**Nanobody against a helix-turn-helix type 11 domain-containing protein from Lactobacillus**

Target, possibly one domain of the full protein: MNFMQTALNFNGLTFPSQQATLTKQEKKLYDLLPVGKENAVQGSYLANILHINKRTVISIVRKLRLKHFDVGSTTNNGYYRFKTPKEYAEYIKTAQMEYIRRGQVLKAMENTPMAQQIAIISNKKEA

Starting nanobody, 118 residues: EVQLQASGGGLVQPGGSLRLSCAASGIVSSITFMSWYRQAPGKQREVVATIFKGGAINYQDSVEGRFTISRDMAKNTVYLQMNSLKPEDTAVYFCNAYVRYDGPRDYWGQGTQVTVSS

Predicted complex (target, then binder):
């Protein structure tokens, strides 16, 4: 692993830049997000205020997160900016659990009857 | 529980100005944002301006530059200053407050009529 070339994506340490280019729409949504989980606003209300559809709100939130902005969510699709390290930790714990659960399903799907059939076909081609 | 009292509507000529007021009472500390909506005859109610607890503001494109939303924290009152009024601004205006709780909940004031005569 090249430590110098991975400095931007070093585990848990990135350059502290929230200066990734935001579209006008991304900036508008981010600026409206309240600080603190107790103030979370459901995506449907954000969509109404901004005169966009709910799928567009979800897409913008995804883009903000990929650009390293502090955007949390509640179980009922409320969005907010993290107020405390505890709020961040709670969000990350939930997101990590979801990631693990998805990986378990993927691993199970790699060992189905159809997956075995593909392995048999591949072995015949080698023989 | 939140109660909202809207006032300030009236009849004005095109180009005129009006200032709407929305006084909030009850458990006002739980309000996350307050909005002004309007409903013209035969049209759906639409959001016109919103002010969040943290100070963020959003306007509908058709009123931006002409309308100004503001608040007086001491009086728990939100205002809508409407300048350069046009006949298409004629509507019943409603005040709305959003409260975050165990789910979304909002409260509505009674409407106040704004009429811009041609």
């Amino acid at each position: 692993m090249n430590f110098m070339q991975t400095a931007l994506n070093f585990n848990g340490l990135t350059f502290p830049s929230q200066q990734a280019t935001l579209t006008k729409q991304e900036k508008k949504l981010y600026d409206l997000l309240p600080v603190g989980k107790e103030n979370a606003v459901q995506g449907s209300y954000l969509a109404n205020i901004l005169h966009i559809n709910k799928r567009t709100v979800i897409s913008i939130v995804r883009k903000l997160r990929l650009k390293h902005f502090d955007v949390g969510s509640t179980t009922n699709n409320g969005y907010y900016r993290f107020k405390t390290p505890k709020e961040y930790a709670e969000y990350i714990k939930t997101a990590q659990m979801e990631y693990i659960r998805r990986g378990q399903v993927l691993k199970a799907m790699e060992n189905t009857p159809m997956a075995q059939q593909i392995a048999i076909i591949s072995n015949k081609k080698e023989a | 529980e939140v109660q909202l009292q809207a006032s300030g509507g009236g009849l004005v000529q095109p180009g005129g100005s009006l200032r709407l007021s929305c006084a909030a009472s009850g458990i006002v500390s739980s309000i996350t944002f307050m909005s002004w909506y309007r409903q013209a005859p035969g049209k759906q109610r639409e959001v016109v301006a919103t002010i969040f607890k943290g100070g963020a503001i959003n306007y509908q494109d058709s009123v931006e530059g002409r309308f100004t939303i503001s608040r007086d924290m001491a009086k728990n009152t939100v205002y809508l200053q409407m300048n350069s009024l046009k006949p298409e601004d004629t509507a019943v205006y409603f005040c709305n407050a959003y409260v975050r709780y165990d789910g979304p909940r909002d409260y509505w004031g009674q409407g106040t009529q704004v009429t811009v005569s041609s």

Residues are numbered sequentially along each chain, not by an antibody scheme. Every structure and every effect described here is computed, resting on how a structure prediction model rates the interface, and no experiment has confirmed any of it.

The site on the target combines helical residues (Lys28, Asp31, Leu32, Tyr45, Asn48, Ile49, Leu50) with loop residues (Pro34, Glu38 to Gln42, His51, Asn76). Its centre is greasy, built around the target's Leu32, Val41, Tyr45 and Ile49, and its loop offers exposed backbone at Ala40 and Gln42. In the starting model, the binder's Phe33 (CDR1) and Phe52 (CDR2) sit on the greasy centre. Asn58 (CDR2) touches the target's Leu32 and Ile49 and hydrogen-bonds to the backbone of Ile49. In CDR3, Tyr98 rests on the target's Tyr45, Arg100 holds the backbone of Ala40, and Pro104 covers Gln42.

Step 1 makes the change Lys53His/Arg100Asp, and predicted affinity is lower than for the starting design, which stays the running best. Lys53 in CDR2 only grazes the target's Asn39, while Arg100 in CDR3 contacts Ala40 and bonds to its backbone. The model finds no placement it trusts for the variant. The negative charge of Asp may suit this spot poorly, but the pair cannot separate the two effects.

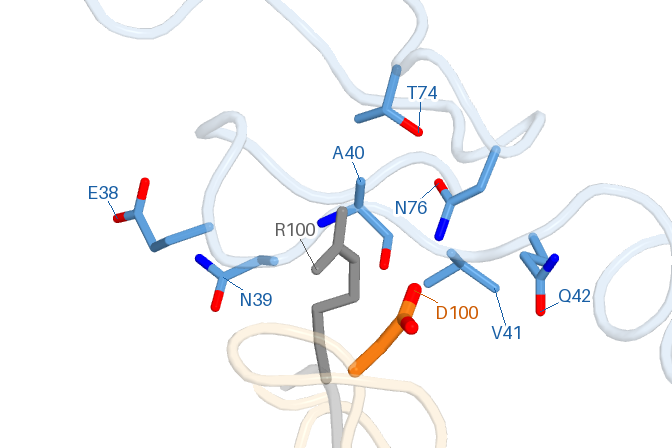
Arg100Asp laid onto the earlier pose, near the target's Asn39, Ala40 and Val41, with the old side chain gray, the new one orange and the target blue. The close-ups each come from a single predicted structure, whose polar contacts are dashed; some don't hold up in repeat predictions, and the text doesn't count them.

Step 2 tries Thr32Asn/Pro104Asn, a poorer predicted binder, so the running best is unchanged. Thr32 (CDR1) lightly touches the target's Asn39 and Val41, and Pro104 (CDR3) lies against Gln42. Neither contact can be read reliably in the variant. Both changes add a polar amide, which may not repay what it replaces.

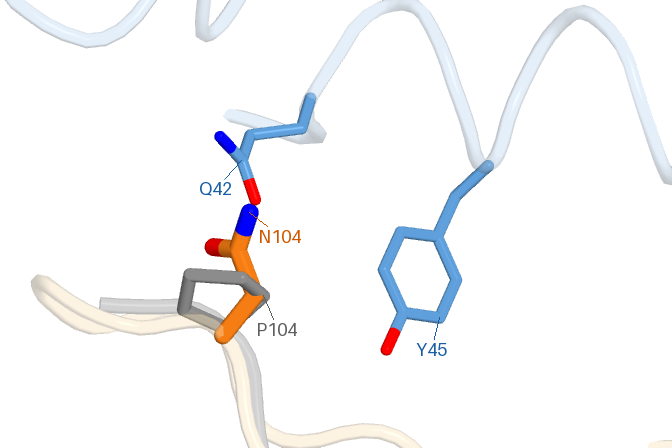
Pro104Asn laid onto the earlier pose, beside the target's Gln42 and Tyr45.

Step 3 changes Phe52Tyr/Tyr98Glu. Predicted affinity decreases, and the starting design is kept. Phe52 sits on the target's Leu32 and Ile49, and Tyr98 on Tyr45; the variant has no dependable pose. Glu swaps an aromatic ring for a charge, a likely handicap beside Tyr45, though the change at 52 may also contribute.

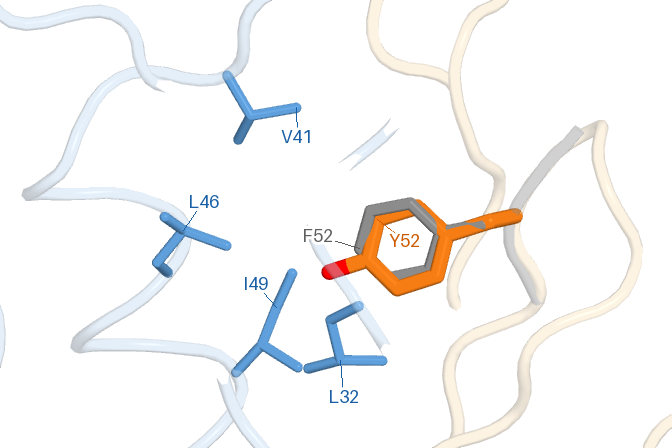
Phe52Tyr laid onto the earlier pose, by the target's Leu32, Val41 and Ile49.

Step 4 makes Phe52His alone, and this too is a poorer predicted binder; the running best stands. The Phe ring covers the target's Leu32 and Ile49, whereas the His variant is not placed with confidence. Histidine is more polar than phenylalanine, which probably fits two greasy neighbours less well.

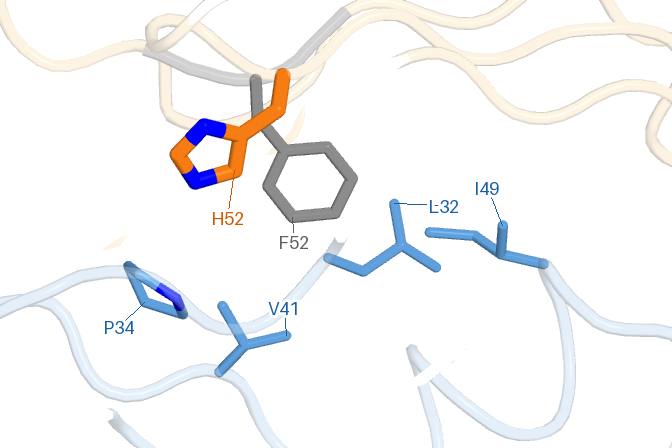
Phe52His, with the target's Leu32, Pro34, Val41 and Ile49.

Step 5 makes Arg100Glu alone. Predicted affinity is lower, and the change is not carried forward. Arg100's bond to the backbone of the target's Ala40 has no reliable counterpart in the variant. With no second change to share the blame, the switch from positive to negative charge is the plausible cause.

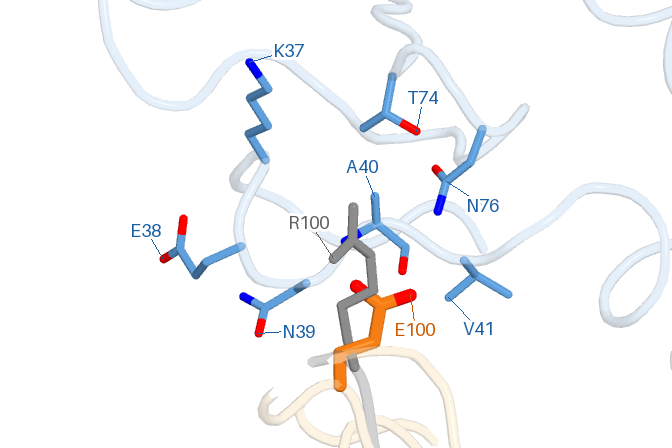
Arg100Glu laid onto the earlier pose, around the target's Glu38, Asn39 and Ala40.

Step 6 combines Phe33Leu/Asn58His, and predicted affinity is about level with the running best, which is retained. Leu33 keeps the target's Val41 and Ile49 but loses Tyr45. His58 keeps the bond to the backbone of Ile49 and adds contacts with Lys28 and Leu50. Elsewhere, the binder's Tyr98 bonds to the backbone of Gln42 and its Asp106 to Tyr45. The gains and losses may roughly cancel.

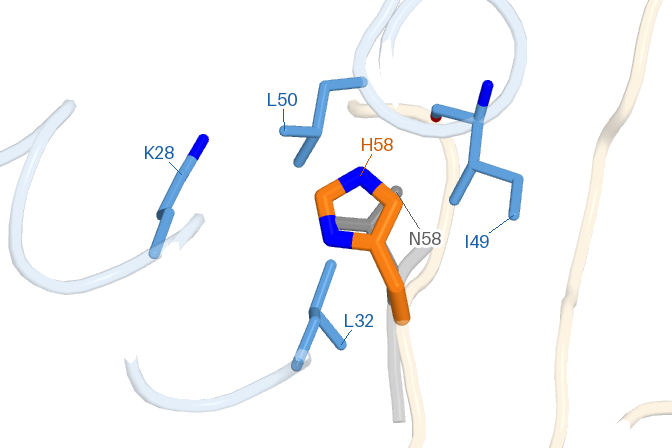
Asn58His, with the target's Lys28, Leu32, Ile49 and Leu50.

Step 7 makes Ala56Tyr/Pro104His, a poorer predicted binder that leaves the running best in place. Ala56 (CDR2) is a small residue against the target's Leu32, and Pro104 covers Gln42. The variant's pose is too uncertain to read. Tyr is far bulkier than Ala and may crowd the site, but His104 could equally be at fault.

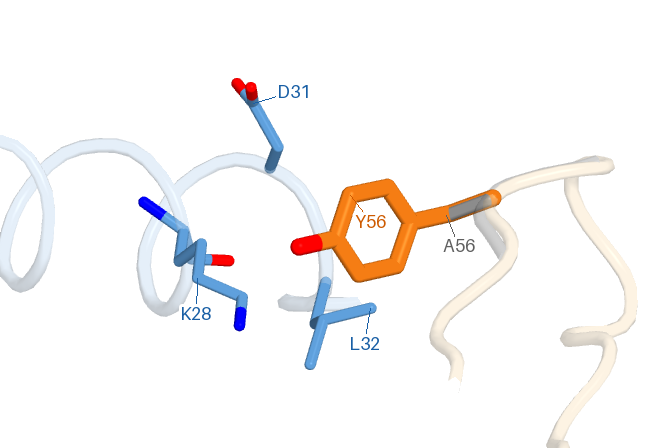
Ala56Tyr laid onto the earlier pose, near the target's Lys28, Asp31 and Leu32.

Step 8 tries Tyr98Asp/Arg100Asn, and predicted affinity decreases; nothing is carried forward. The starting design has Tyr98 on the target's Tyr45 and Arg100 on Ala40, and neither contact is confidently replaced. Asp98 gives up an aromatic ring for a small charged group, a probable loss next to Tyr45, but this step alone cannot settle which change matters.

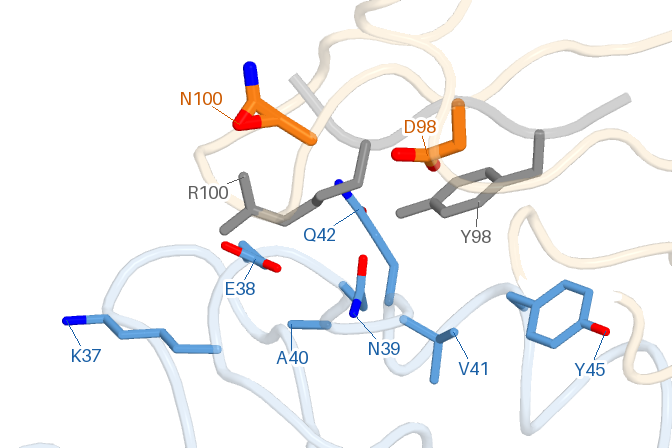
Tyr98Asp/Arg100Asn, around the target's Ala40, Val41, Gln42 and Tyr45.

Step 9 changes Asn58Tyr/Asp106Glu. The result is a poorer predicted binder, and the starting design remains the running best. Asn58 bonds to the backbone of the target's Ile49, while Asp106 (CDR3) makes only a marginal contact with Tyr45. No trustworthy pose emerges, so the contacts do not show which change does the harm.

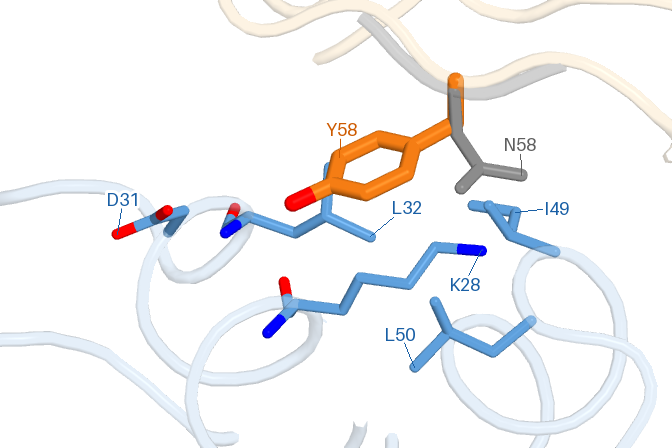
Asn58Tyr laid onto the earlier pose, near the target's Leu32, Ile49 and Leu50.

Step 10 makes Thr50Ile/Tyr98Leu, and predicted affinity is lower than the running best, which stays. Thr50 (CDR2) touches the target's Ile49, and Tyr98 touches Tyr45. The variant is not docked with confidence. Leu98 is greasy but not aromatic, which may matter beside a tyrosine; Ile50 is not ruled out.

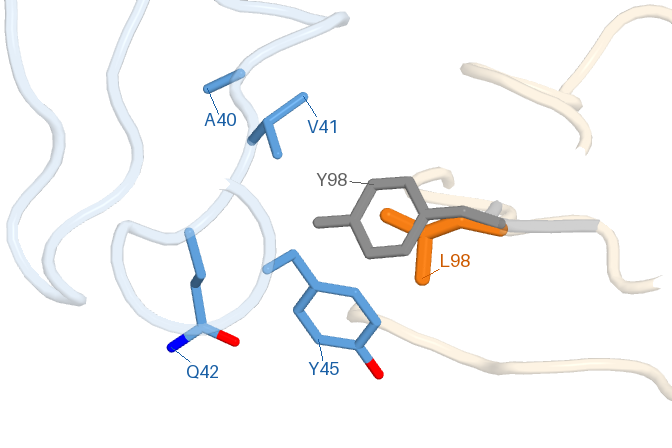
Tyr98Leu laid onto the earlier pose, by the target's Val41, Gln42 and Tyr45.

Step 11 makes Arg100Asn alone, and predicted affinity increases: this becomes the running best. Asn100 still bonds to the backbone of the target's Ala40, though it no longer packs against that residue. The binder's Tyr98 now bonds to the backbones of Ala40 and Gln42, and Thr32 reaches Pro34. A short, neutral amide seems to suit this loop. Because Arg100Asn does well alone, step 8's loss points to Tyr98Asp.

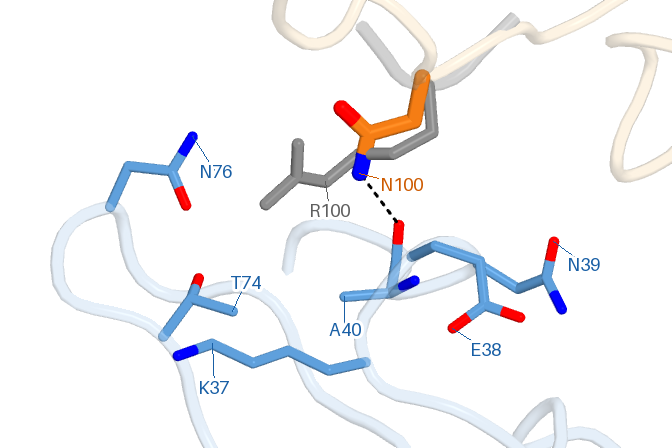
Arg100Asn, with the target's Glu38, Asn39 and Ala40.

Step 12 adds Asn58Lys/Asp106Glu to the running best and gives a poorer predicted binder, so it is set aside. Lys58 bonds to the backbone of the target's Asp31 and touches Leu32, losing Asn58's hold on Ile49. The whole pose shifts: Phe33 leaves Tyr45 and Ile49, and Glu106 has no lasting contact. Lys58 also lies close to the target's Arg81, and repulsion between like charges may contribute.

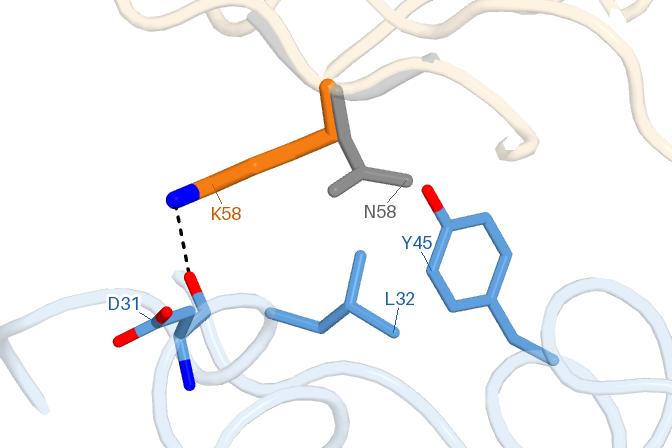
Asn58Lys, with the old binder laid onto the new pose, near the target's Asp31, Leu32 and Tyr45.

Step 13 makes Thr32Ile/Asp106Glu, a better predicted binder, and both changes enter the running best. Ile32 stays against the target's Asn39 but leaves Pro34, and Glu106 keeps Asp106's contact with Tyr45. Lys53 gains contact with Asn39, while Tyr98 loses its bond to the backbone of Ala40. This mixed tally does not explain the gain, nor does it divide the credit.

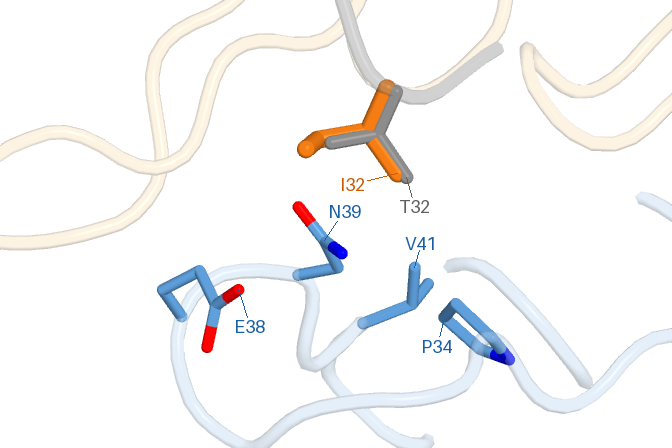
Thr32Ile, near the target's Pro34, Asn39 and Val41.

Step 14 changes Ile32Leu, and predicted affinity is far lower; Ile32 is kept. Its contact with the target's Asn39 has no dependable equivalent in the variant. Leu and Ile are equally greasy and similar in size, so the difference may lie in side-chain shape.

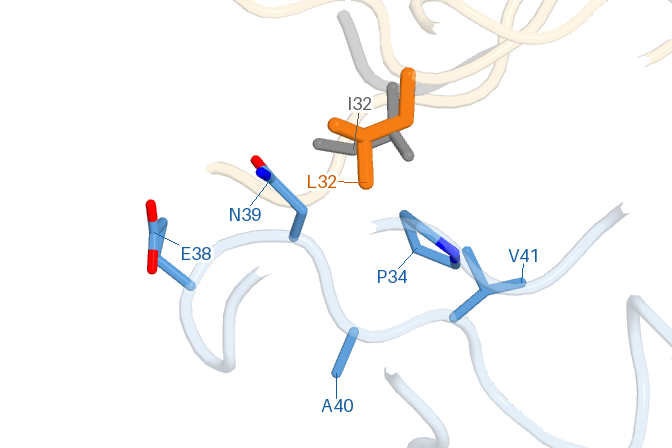
Ile32Leu, near the target's Asn39, Ala40 and Val41.

Step 15 changes Ile32Phe. This is a much poorer predicted binder, and the running best again stands. The contact with the target's Asn39 cannot be traced in an uncertain pose. Phe's larger ring may be too big for this spot.

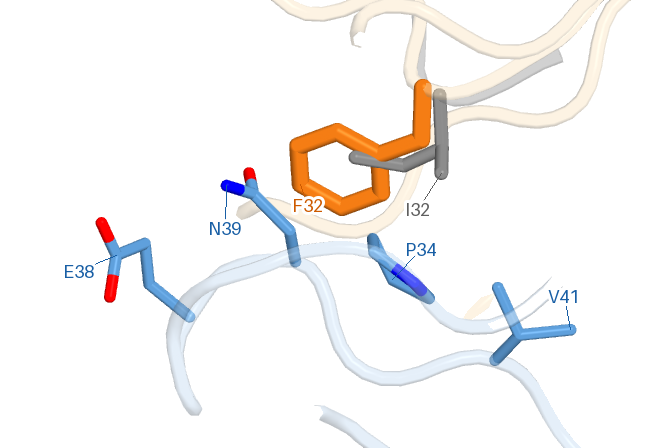
Ile32Phe, near the target's Pro34, Asn39 and Val41.

Step 16 makes Asn58Tyr alone, and predicted affinity falls a long way, so Asn58 stays. Yet Tyr58 keeps the bond to the backbone of the target's Ile49 and touches more residues, adding Lys28, Leu50 and His51. Elsewhere, Tyr37 loses its bond to Asn48 and Lys53 its contact with Asn39. The listed contacts do not account for so large a drop.

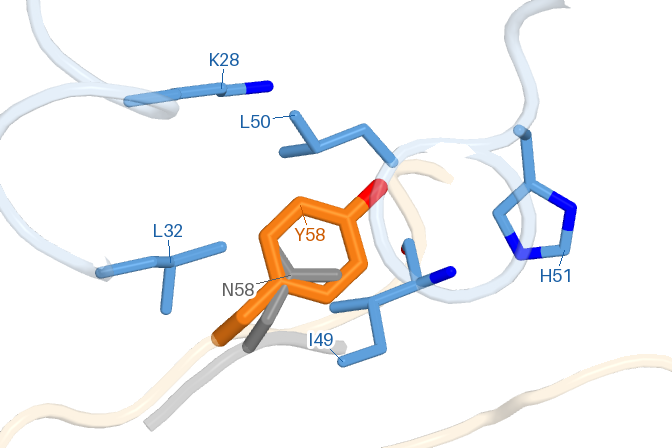
Asn58Tyr, with the target's Leu32, Ile49, Leu50 and His51.

Step 17 makes Ser35Thr/Phe52Ala, and predicted affinity is higher; both changes join the running best. Ser35 (CDR1) has no lasting contact, whereas Thr35 bonds to the target's Tyr45. Ala52 gives up most of Phe52's contact with Leu32 and Ile49, but Phe33 now reaches Leu32, Ile32 reaches Pro34 and Ala56 reaches Asp31. Bonds from Tyr37 to Asn48 and from Lys53 to Asn39 disappear. The smaller Ala may let neighbours settle closer, though the two changes are not separated.

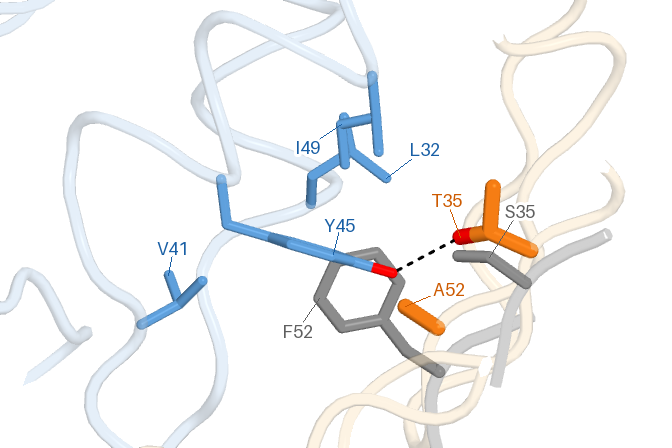
Ser35Thr/Phe52Ala, around the target's Leu32, Val41, Tyr45 and Ile49.

Step 18 changes Gly54Asn, and predicted affinity is essentially unchanged, so the running best keeps Gly54. Gly54 (CDR2) makes no lasting contact; Asn54 bonds to the backbones of the target's Asp31 and Leu33. Why these added bonds bring no predicted gain is not clear from the contacts.

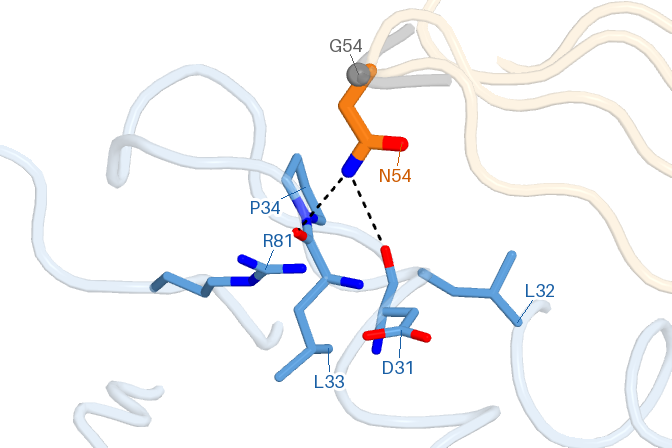
Gly54Asn, with the target's Asp31, Leu32 and Leu33.

The best design overall is therefore the one from step 17, carrying Thr32Ile/Ser35Thr/Phe52Ala/Arg100Asn/Asp106Glu, with predicted affinity far higher than at the start: EVQLQASGGGLVQPGGSLRLSCAASGIVSSIIFMTWYRQAPGKQREVVATIAKGGAINYQDSVEGRFTISRDMAKNTVYLQMNSLKPEDTAVYFCNAYVNYDGPREYWGQGTQVTVSS

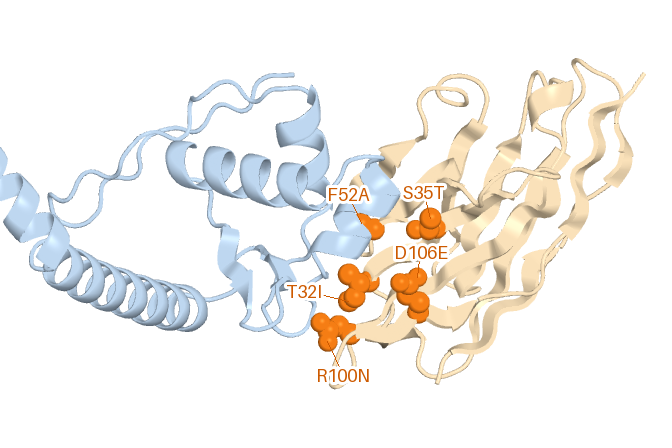
The whole final complex, target pale blue and binder pale orange, with side chains that differ from the start as orange spheres.

The predictions favor a binder that covers the target's greasy centre and holds its loop with short, neutral groups. Phe33 is the main greasy anchor, meeting Leu32, Val41, Tyr45 and Ile49. Position 32 favors Ile, which arrived together with Asp106Glu; Leu and Phe each cost a great deal there. Position 35 favors Thr and position 52 tolerates Ala, but only as a pair, while His at 52 alone is poorer. Position 58 favors Asn, bonded to the backbone of Ile49: Tyr alone is much poorer, Lys fails in company, and His is neutral only alongside Phe33Leu.

In CDR3, Tyr98 is best left aromatic. Asp looks costly there, and Glu and Leu appear only in poorer pairs. Position 100 favors Asn over Arg, and an acid is best avoided. Glu106 works beside Ile32 but does not rescue changes at 58. Pro104, Ala56 and Thr50 are sensibly kept, though their replacements were tried only in pairs. More contacts alone are a weak guide, as Tyr58 and Asn54 show.